The target is a Tse2 ADP-ribosyltransferase toxin domain-containing protein from Cyanobacteriota.

Target sequence: MKKTPVDLYRRGSANSPKMDNVRPNKDVAVYENNDELWVMETVGGESPGGISTFSKLGKGKNWWKLDANTEIPVEVELINDHSYHWLWKPRHNMPLSKYKAALTSIANSFKKVS

Starting nanobody, numbered sequentially along its chain: EVQLVESGGGLVQPGRSLTLSCAASGFTVSDYAMGWYRQAPGKQRELVAAIKGDSTNYADSVKGRFTISRDNAKNSIYLQMNSLRPEDTALYYCARFEPGSGIPLGPVWGQGTQVTVSS

Folding the sequences together gives this model.
């Protein structure tokens, strides 16, 4: 079971880290399969390739923190693709709903810090 | 200047094949992940095939029928489309994926080439 190697931060809303607010063709690449949207696993950390988190706290309100050593859902791979940017990449093609559900499960472990 | 120029679209009957080409300039295709998107009227633009190095991936609806390839000498990528169906009708775009930036951006893409599959 893989775990997060560093503290991670994401700017969301007052009530949520917005980990499951996944926007087609902005956050992930999508295609239609059986009348539903699926995410395509792209190669590497290219944009659009997953939901973003950062290993450095940013400015402003509504930052949320995920502590290091948190279990990573099996549906995703966490990669440091450059600098302080950490991408929650789909590990393979899957329904968008399944990818969102995995991110919802990790969202519950975030705590608001600003 | 980065350019992607798609060609090879046309009107074909169901069950036939077509090869799309994408000539790239201003960068080296082998240095980037590349892909083919398509968009039918009123539908979400969708990624159908991607290539980086020796790795490829496909949308499930085209797997086994479409093949993406790269020719480094011609600085081009291709999409071989076999067993075409009416639901493959779309404007097809060649795309260069961007390195991650922390802000999710779409790829760089060209103007597209129309594929129409109709009897």
């Amino acid at each position: 079971m893989k775990k997060t190697p560093v503290d991670l931060y994401r700017r969301g809303s007052a009530n949520s880290p917005k980990m499951d607010n996944v926007r087609p063709n902005k956050d992930v690449a999508v295609y239609e399969n059986n009348d539903e949207l699926w995410v395509m696993e792209t190669v590497g950390g290219e944009s659009p390739g997953g939901i973003s988190t950062f290993s450095k706290l940013g400015k402003g309100k509504n930052w949320w923190k995920l502590d290091a050593n948190t279990e990573i859902p099996v549906e995703v791979e966490l990669i440091n693709d450059h600098s302080y940017h950490w991408l929650w990449k789909p590990r393979h093609n899957m329904p968008l709903s399944k990818y969102k559900a995995a991110l919802t499960s990790i969202a519950n472990s975030f705590k608001k810090v600003s | 200047e980065v350019q992607l120029v798609e060609s090879g679209g046309g009107l074909v009957q169901p069950g036939r094949s077509l090869t799309l080409s994408c000539a790239a300039s201003g960068f080296t295709v082998s240095d980037y992940a590349m892909g083919w998107y398509r968009q039918a009227p009123g539908k979400q633009r969708e990624l159908v095939a991607a290539i980086k190095g020796d790795s490829t991936n496909y949308a499930d609806s085209v797997k086994g029928r479409f093949t993406i390839s790269r020719d480094n000498a011609k600085n081009s990528i291709y999409l071989q489309m076999n067993s075409l169906r009416p639901e493959d009708t779309a404007l097809y775009y060649c795309a260069r994926f961007e390195p991650g930036s922390g802000i999710p951006l779409g790829p760089v893409w060209g103007q597209g080439t129309q594929v129409t599959v109709s009897s």

All structures and binding effects here are computed rather than measured, and may be mistaken.

Relative to the starting nanobody, would A33T+L105S be expected to raise or lower binding to the target?

Raise it, most likely. In CDR1, A33 only rests against target E46, whereas T33 hydrogen-bonds to it through both backbone and side chain. In CDR3, L105 has a backbone hydrogen bond to target S47, which S105 merely grazes. A hydroxyl suits a glutamate partner and may explain the gain, but neither change is tested alone. This mutant becomes the incumbent, the best design so far and the base for further changes.

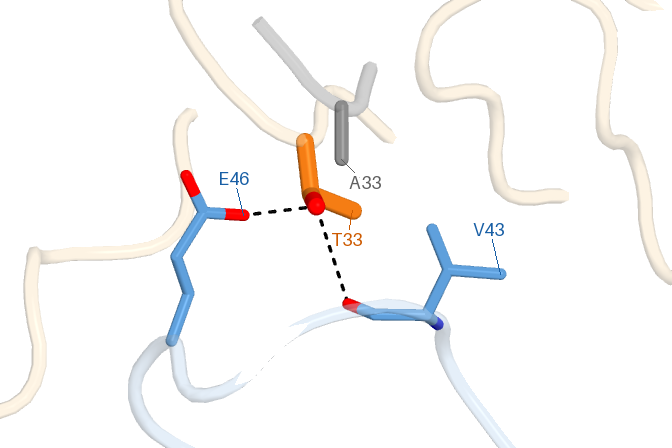
A33T beside target V43 and E46, with the old side chain gray, the new one orange and target residues blue. Only one of the repeated predictions is pictured each time, with dashes for its possible hydrogen bonds; some don't hold up in repeat predictions, and the text doesn't count them.

Is the interaction with the target likely to be reinforced by K52E+G106A?

No, it is likely to be severely undermined, and the incumbent stays. K52 in CDR2 lies against target V43 and forms a salt bridge with target E46, while the backbone of G106 in CDR3 hydrogen-bonds to target S47. The mutant cannot be placed reliably on the target. Turning a salt bridge into a pair of negative charges is a plausible cause, though G106A may contribute.

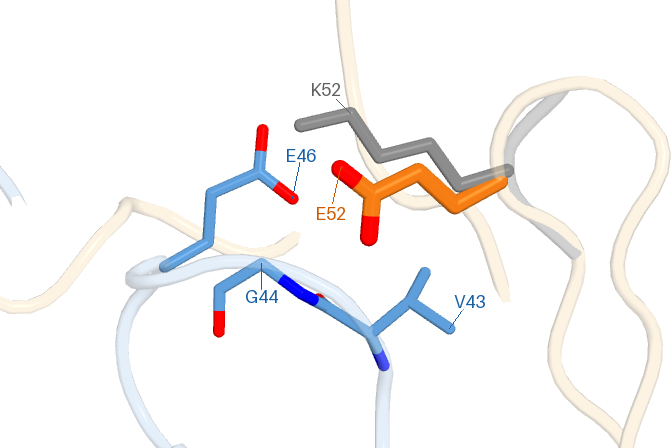
K52E laid onto the incumbent's pose, with target V43, G44 and E46.

Following G100S+S101E, how does the binder compare with the incumbent in predicted binding?

It is predicted to bind comparably, and neither change is kept. In CDR3, S100 retains the glycine's backbone hydrogen bond to target H82 and meets target H85, but loses a backbone bond to target G45. E101 packs against and hydrogen-bonds to target H82, which S101 hardly reaches. Binder P104 also trades target D27 for R23. These gains and losses may cancel.

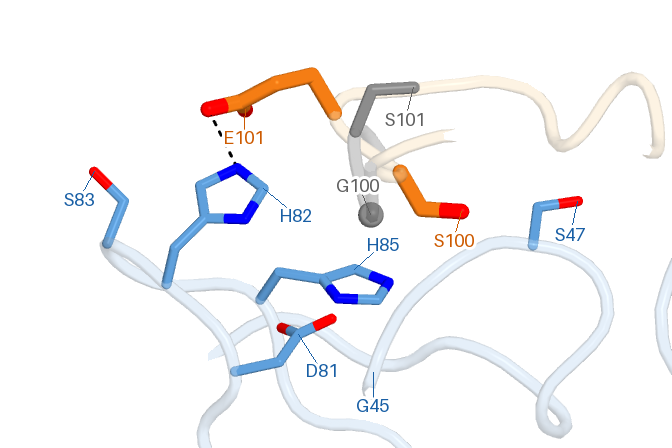
G100S+S101E with target G45, S47, H82 and H85.

Would D31L be expected to raise or lower binding relative to the incumbent?

Neither; it would likely leave binding about the same, so D31 stays. Whether aspartate or leucine, this CDR1 residue only brushes target E46. A few contacts shift elsewhere, including a lost hydrogen bond from binder D60 to target Y31, but position 31 seems too peripheral for its charge to matter much.

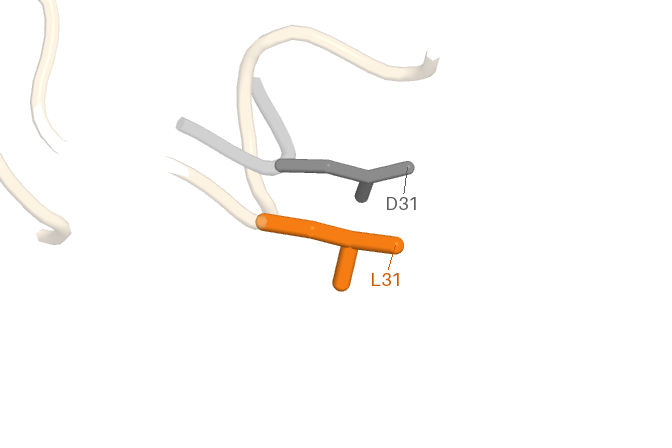
D31L, with no target residue close enough to be drawn.

Is F97S likely to reinforce the interaction?

No, it likely undermines it greatly, and F97 is retained. This CDR3 ring sits against target T42, E46, S47 and P48, whereas serine finds no lasting partner. The binder shifts, gaining backbone hydrogen bonds from G100 and G102 to target S47 but losing those from T33 to target E46 and from R45 to target N25. The ring's fit against this target loop appears to hold the nanobody in position.

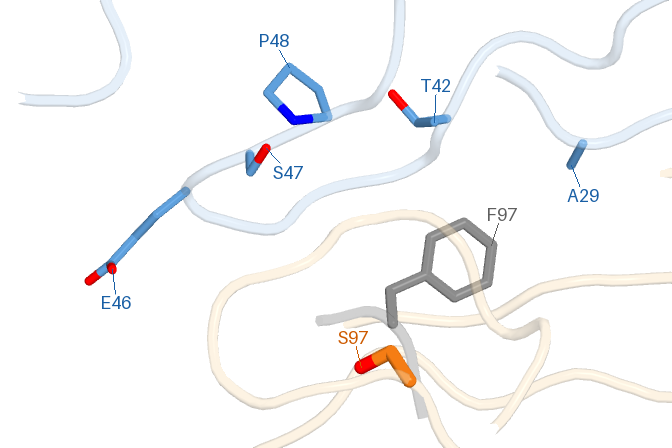
F97S with target A29, T42, E46, S47 and P48.

With A50F+Y58M, how does predicted binding compare with the incumbent's?

It is predicted to be worse, and both CDR2 changes are dropped. A50 scarcely reaches target M40, while F50 presses against target M40, T42 and V43. Y58 makes a backbone hydrogen bond to target N93, but M58 only skims M40 and N93. Either crowding by the new ring or the lost bond could be responsible, so added contact does not guarantee a better design.

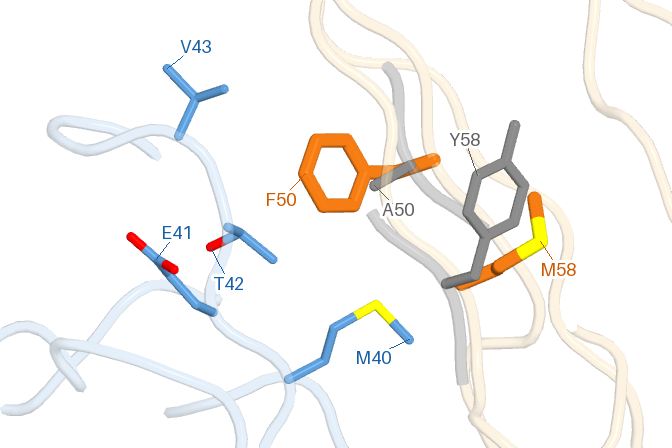
A50F+Y58M with target M40, E41, T42 and V43.

Relative to the incumbent, would Y32H+P99R+G102D be expected to raise or lower binding?

Raise it, most likely, and all three changes are carried forward. Binder position 32 stays at the fringe of target E46. In CDR3, P99 and G102 hardly engage the target, whereas R99 lies against target H82 and D102 against target F54. Binder A50 and K52 also pick up target T42 and G44, respectively. The longer reach of CDR3 may help, though no single change can be credited.

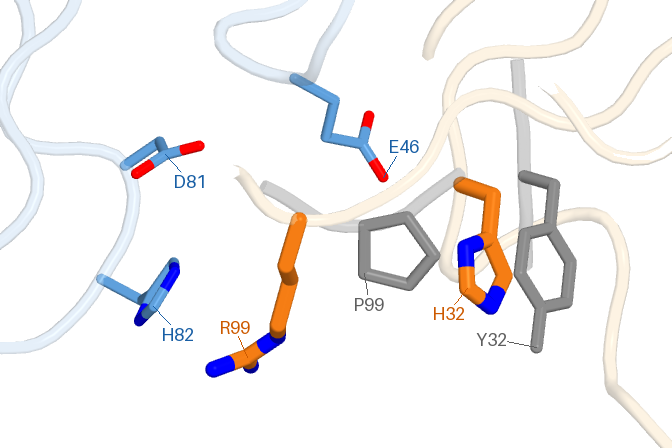
Y32H+P99R with target E46, D81 and H82.

Is the interaction likely to be reinforced by N57E+P104E?

No, it is likely to be badly undermined, so the incumbent stands. N57 in CDR2 touches target M40 and hydrogen-bonds to target N93 and the backbone of target E41, while P104 in CDR3 rests on target R23. No dependable pose emerges for the mutant. Losing the asparagine's amide, which can both donate and accept hydrogen bonds, may be costly, as may losing the proline's rigidity.

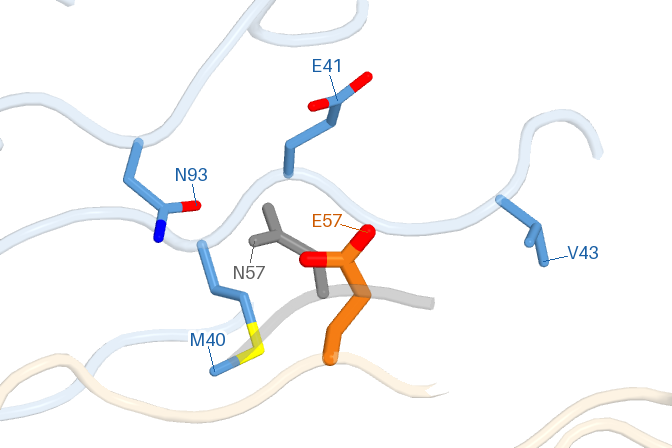
N57E with target M40, E41, V43 and N93.

Following F97L+G100A+P107D, how does the binder compare with the incumbent?

It is predicted to bind far worse and is set aside. The changes affect three CDR3 contacts: F97 against target T42 and E46 through P48, the G100 backbone bond to target H82, and P107 against target P48. The mutant's placement is too uncertain to show what replaces them. Shrinking the ring and putting a charge beside the target's proline could both spoil packing, but their effects cannot be separated from that of G100A.

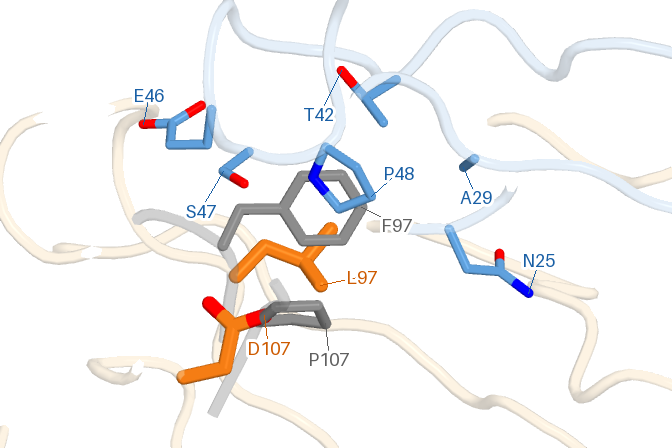
F97L+P107D with target A29, T42, E46, S47 and P48.

Would K52P+P107D be expected to raise or lower binding compared with the incumbent?

Lower it, most likely by a wide margin, and neither change is kept. In the incumbent, K52 touches target V43 and G44 and pairs with target E46, and P107 meets target P48. The mutant has no convincing bound arrangement. Proline cannot supply the salt bridge, and aspartate is a poor partner for a nonpolar ring, so either change could be at fault.

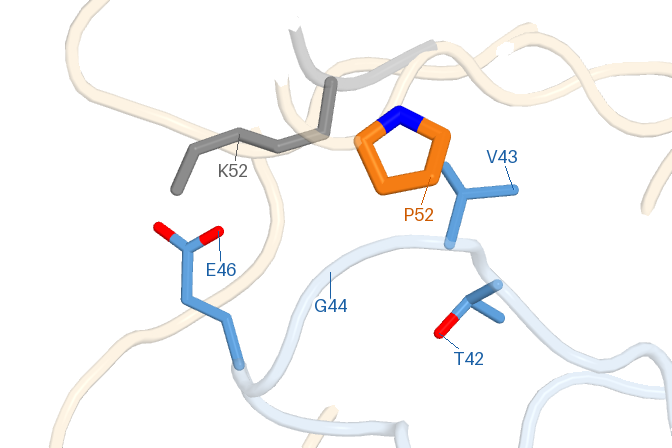
K52P laid onto the incumbent's pose, with target T42, V43, G44 and E46.

Is G106P likely to reinforce the interaction?

Yes, it likely does, and this mutant becomes the incumbent. G106 only grazes target N25, and P106 is just as lightly engaged with target N25, K26 and P48. Elsewhere in CDR3, F97 reaches target A29, D102 hydrogen-bonds to target H82 and P104 settles against target D27, while CDR2 gives up some packing on target T42 through G44. Proline restricts the backbone, so it may act by holding CDR3 in a favorable shape.

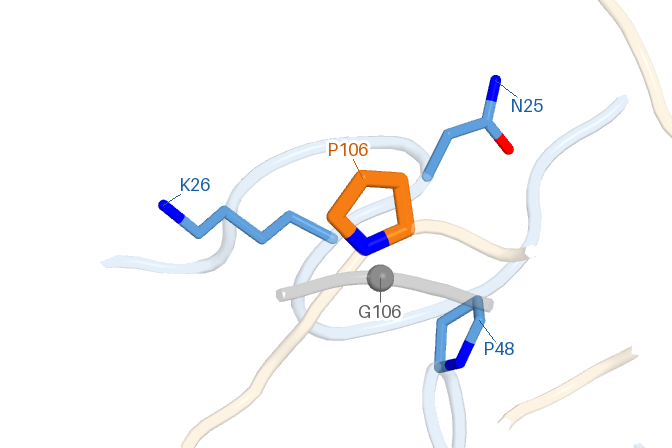
G106P with target N25, K26 and P48.

After K52F+F97Y+D102L, how does predicted binding compare with the incumbent's?

It is predicted to be far worse, and the mutant is discarded. The nanobody adopts a different pose. F52 lies against target residues including N25, K26 and P48, with the lysine's salt bridge to target E46 gone. Y97 leaves the phenylalanine's site for target N25 and Y31, and L102 meets target N21 and R23 instead of F54 and H82. These contacts seem to reflect a displaced binder, and they do not reveal which change displaces it.

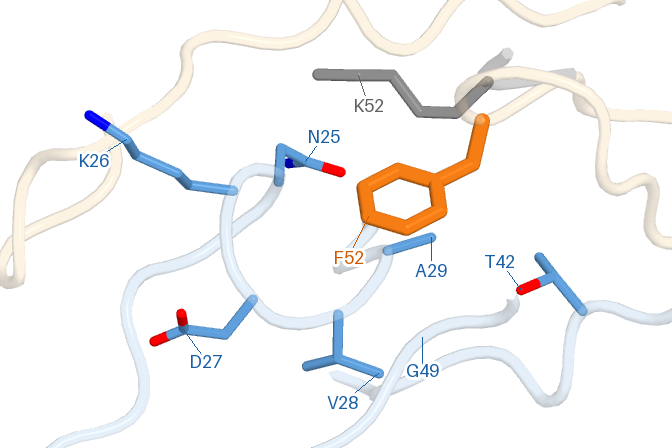
K52F with the old binder laid onto the new pose, beside target N25 through A29, T42 and G49.

Relative to the incumbent, would T33L+R99G+S101E be expected to raise or lower binding?

Lower it sharply, most likely, so the incumbent remains. T33 hydrogen-bonds to target E46 and R99 leans on the same residue, while S101 only skirts target H82 and H85. The mutant cannot be positioned with confidence. Leucine has no hydroxyl and glycine no side chain, so a looser hold on target E46 is a reasonable guess. S101E is tolerated alongside G100S, but that does not clear it here.

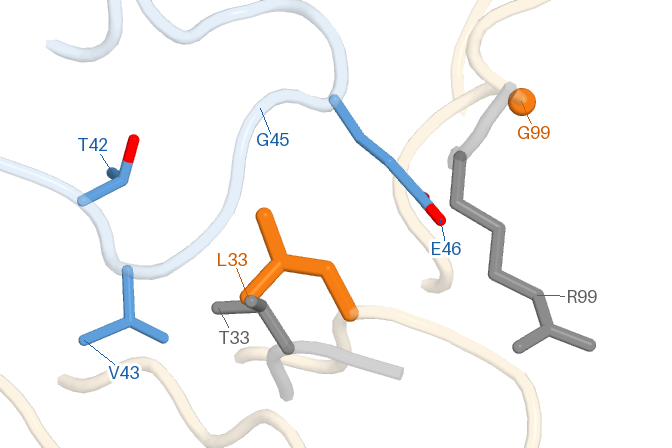
T33L+R99G with target T42, V43, G45 and E46.

Is the interaction likely to be reinforced by F97Y alone?

No, it is likely to be heavily undermined, and phenylalanine stays. Tyrosine still sits against target T42, E46, S47 and P48, but contact with target A29 disappears, as does that between binder P104 and target D27. These modest differences do not fully explain so large a drop. The site may have no room or no partner for the added hydroxyl.

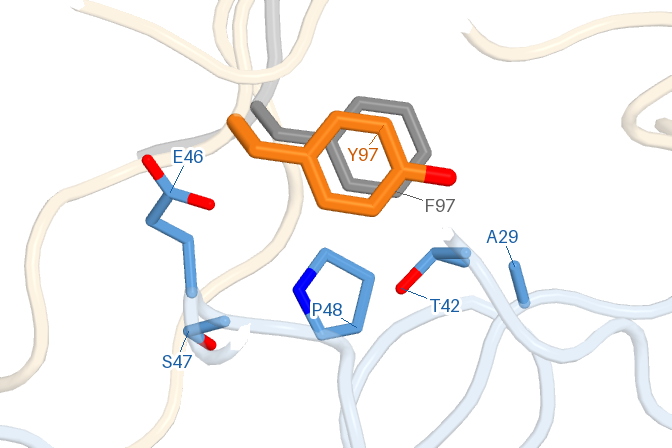
F97Y with target A29, T42, E46, S47 and P48.

Following R99K, how does the binder compare with the incumbent?

It is expected to bind comparably, and R99 is kept. Lysine rests against target E46 just as arginine does, while binder D60 loses its hydrogen bond to target Y31 at no evident cost. Both side chains are long and positively charged, which probably makes them interchangeable beside this glutamate.

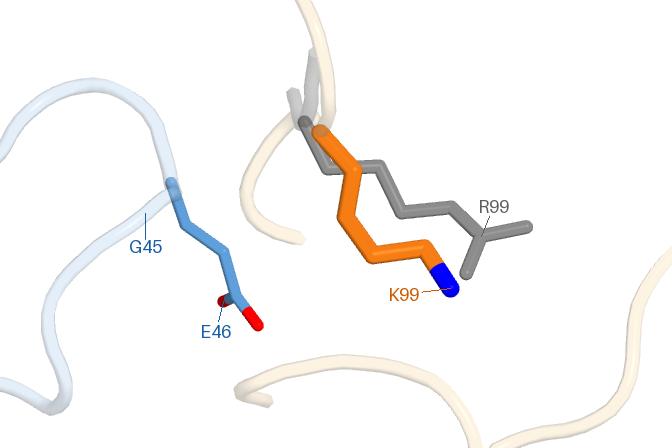
R99K with target G45 and E46.

Would N57H+D102Q+P104D be expected to raise or lower binding relative to the incumbent?

Lower it a great deal, most likely, and none of the changes is adopted. In the incumbent, N57 engages target M40, E41 and N93, D102 touches target F54 and hydrogen-bonds to target H82, and P104 lies on target K26 and D27. The mutant yields no trustworthy pose. Histidine may not reproduce the asparagine's bonding geometry, and aspartate may loosen CDR3 where proline braces it. As with N57E+P104E, the cause cannot be assigned to one position.

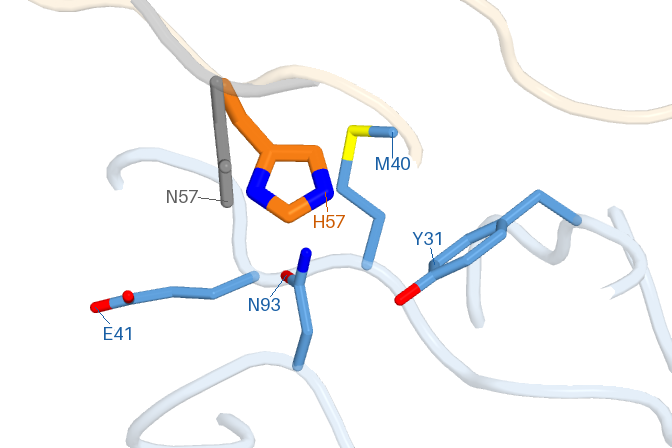
N57H laid onto the incumbent's pose, with target Y31, M40, E41 and N93.

Is T33N likely to reinforce the interaction?

No, it likely leaves it much as it is, so T33 stays. Asparagine preserves the threonine's hydrogen bond to target E46, adds one from its own backbone, and bonds to the backbone of target V43. Binder H32 also gains a bond to target E46, while binder D60 loses its bond to target Y31. The extra bonds may only repay the cost of taking polar groups out of water.

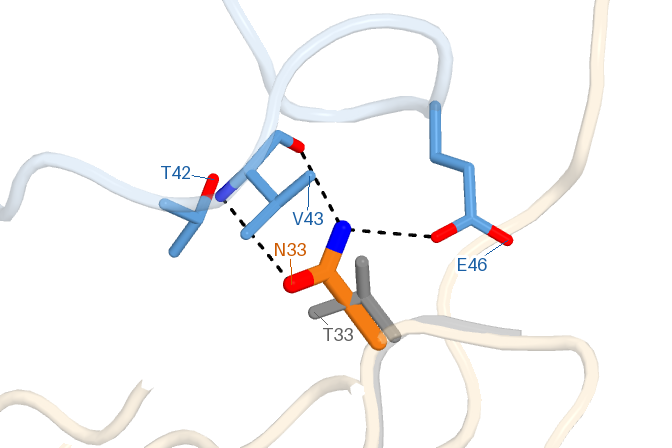
T33N with target T42, V43 and E46.

The best design of the series is the G106P mutant, which carries Y32H+A33T+P99R+G102D+L105S+G106P in all. It is predicted to bind far better than the starting nanobody, and its interface is modelled with confidence.

Its sequence: EVQLVESGGGLVQPGRSLTLSCAASGFTVSDHTMGWYRQAPGKQRELVAAIKGDSTNYADSVKGRFTISRDNAKNSIYLQMNSLRPEDTALYYCARFERGSDIPSPPVWGQGTQVTVSS

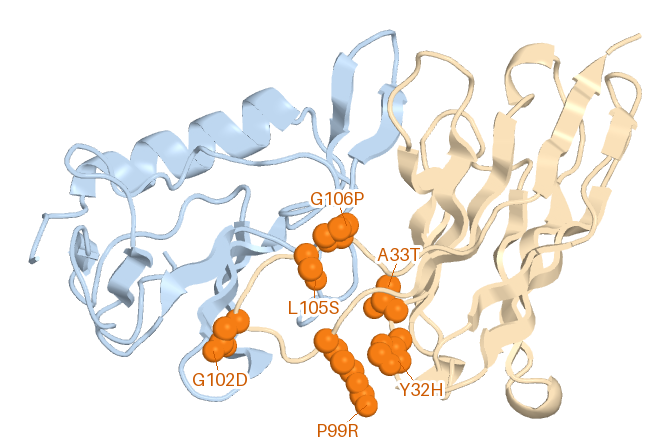
The whole final complex, with the target pale blue, the binder pale orange and the side chains that differ from the start as orange spheres.

Against this target, the predictions favor a close hold on the loop from T42 to P48. The clearest requirement is phenylalanine at binder position 97, where serine and tyrosine each cause a large predicted loss. Around target E46, the favored binder offers a salt bridge from K52, a small hydrogen-bonding side chain at 33 (threonine or asparagine), and a long positive one at 99 (arginine or lysine).

In CDR3, the predictions favor proline at 106, apparently for loop shape. They also support D102 against target F54 and H82, S105 with its backbone bonded to target S47, P104 against target K26 and D27, and P107 against target P48, along with N57 in CDR2 bonding to target E41 and N93. The evidence for these, as for K52, comes only from combined changes.

The framework supplies contacts that no mutant tests directly. Binder K43 pairs with target E32, the backbones of binder R45 and L47 bond to target N25 and V30, and binder E46 and D60 engage the target strand from Y31 to N33.

The predictions disfavor replacing F97, as well as combinations that remove the positive charge at binder position 52, replace N57 while making 104 acidic, put aspartate at 107, or pair a bulky residue at 50 with methionine at 58. They do not reliably reward extra contacts, so a new hydrogen bond or ring is best weighed against what it may disturb.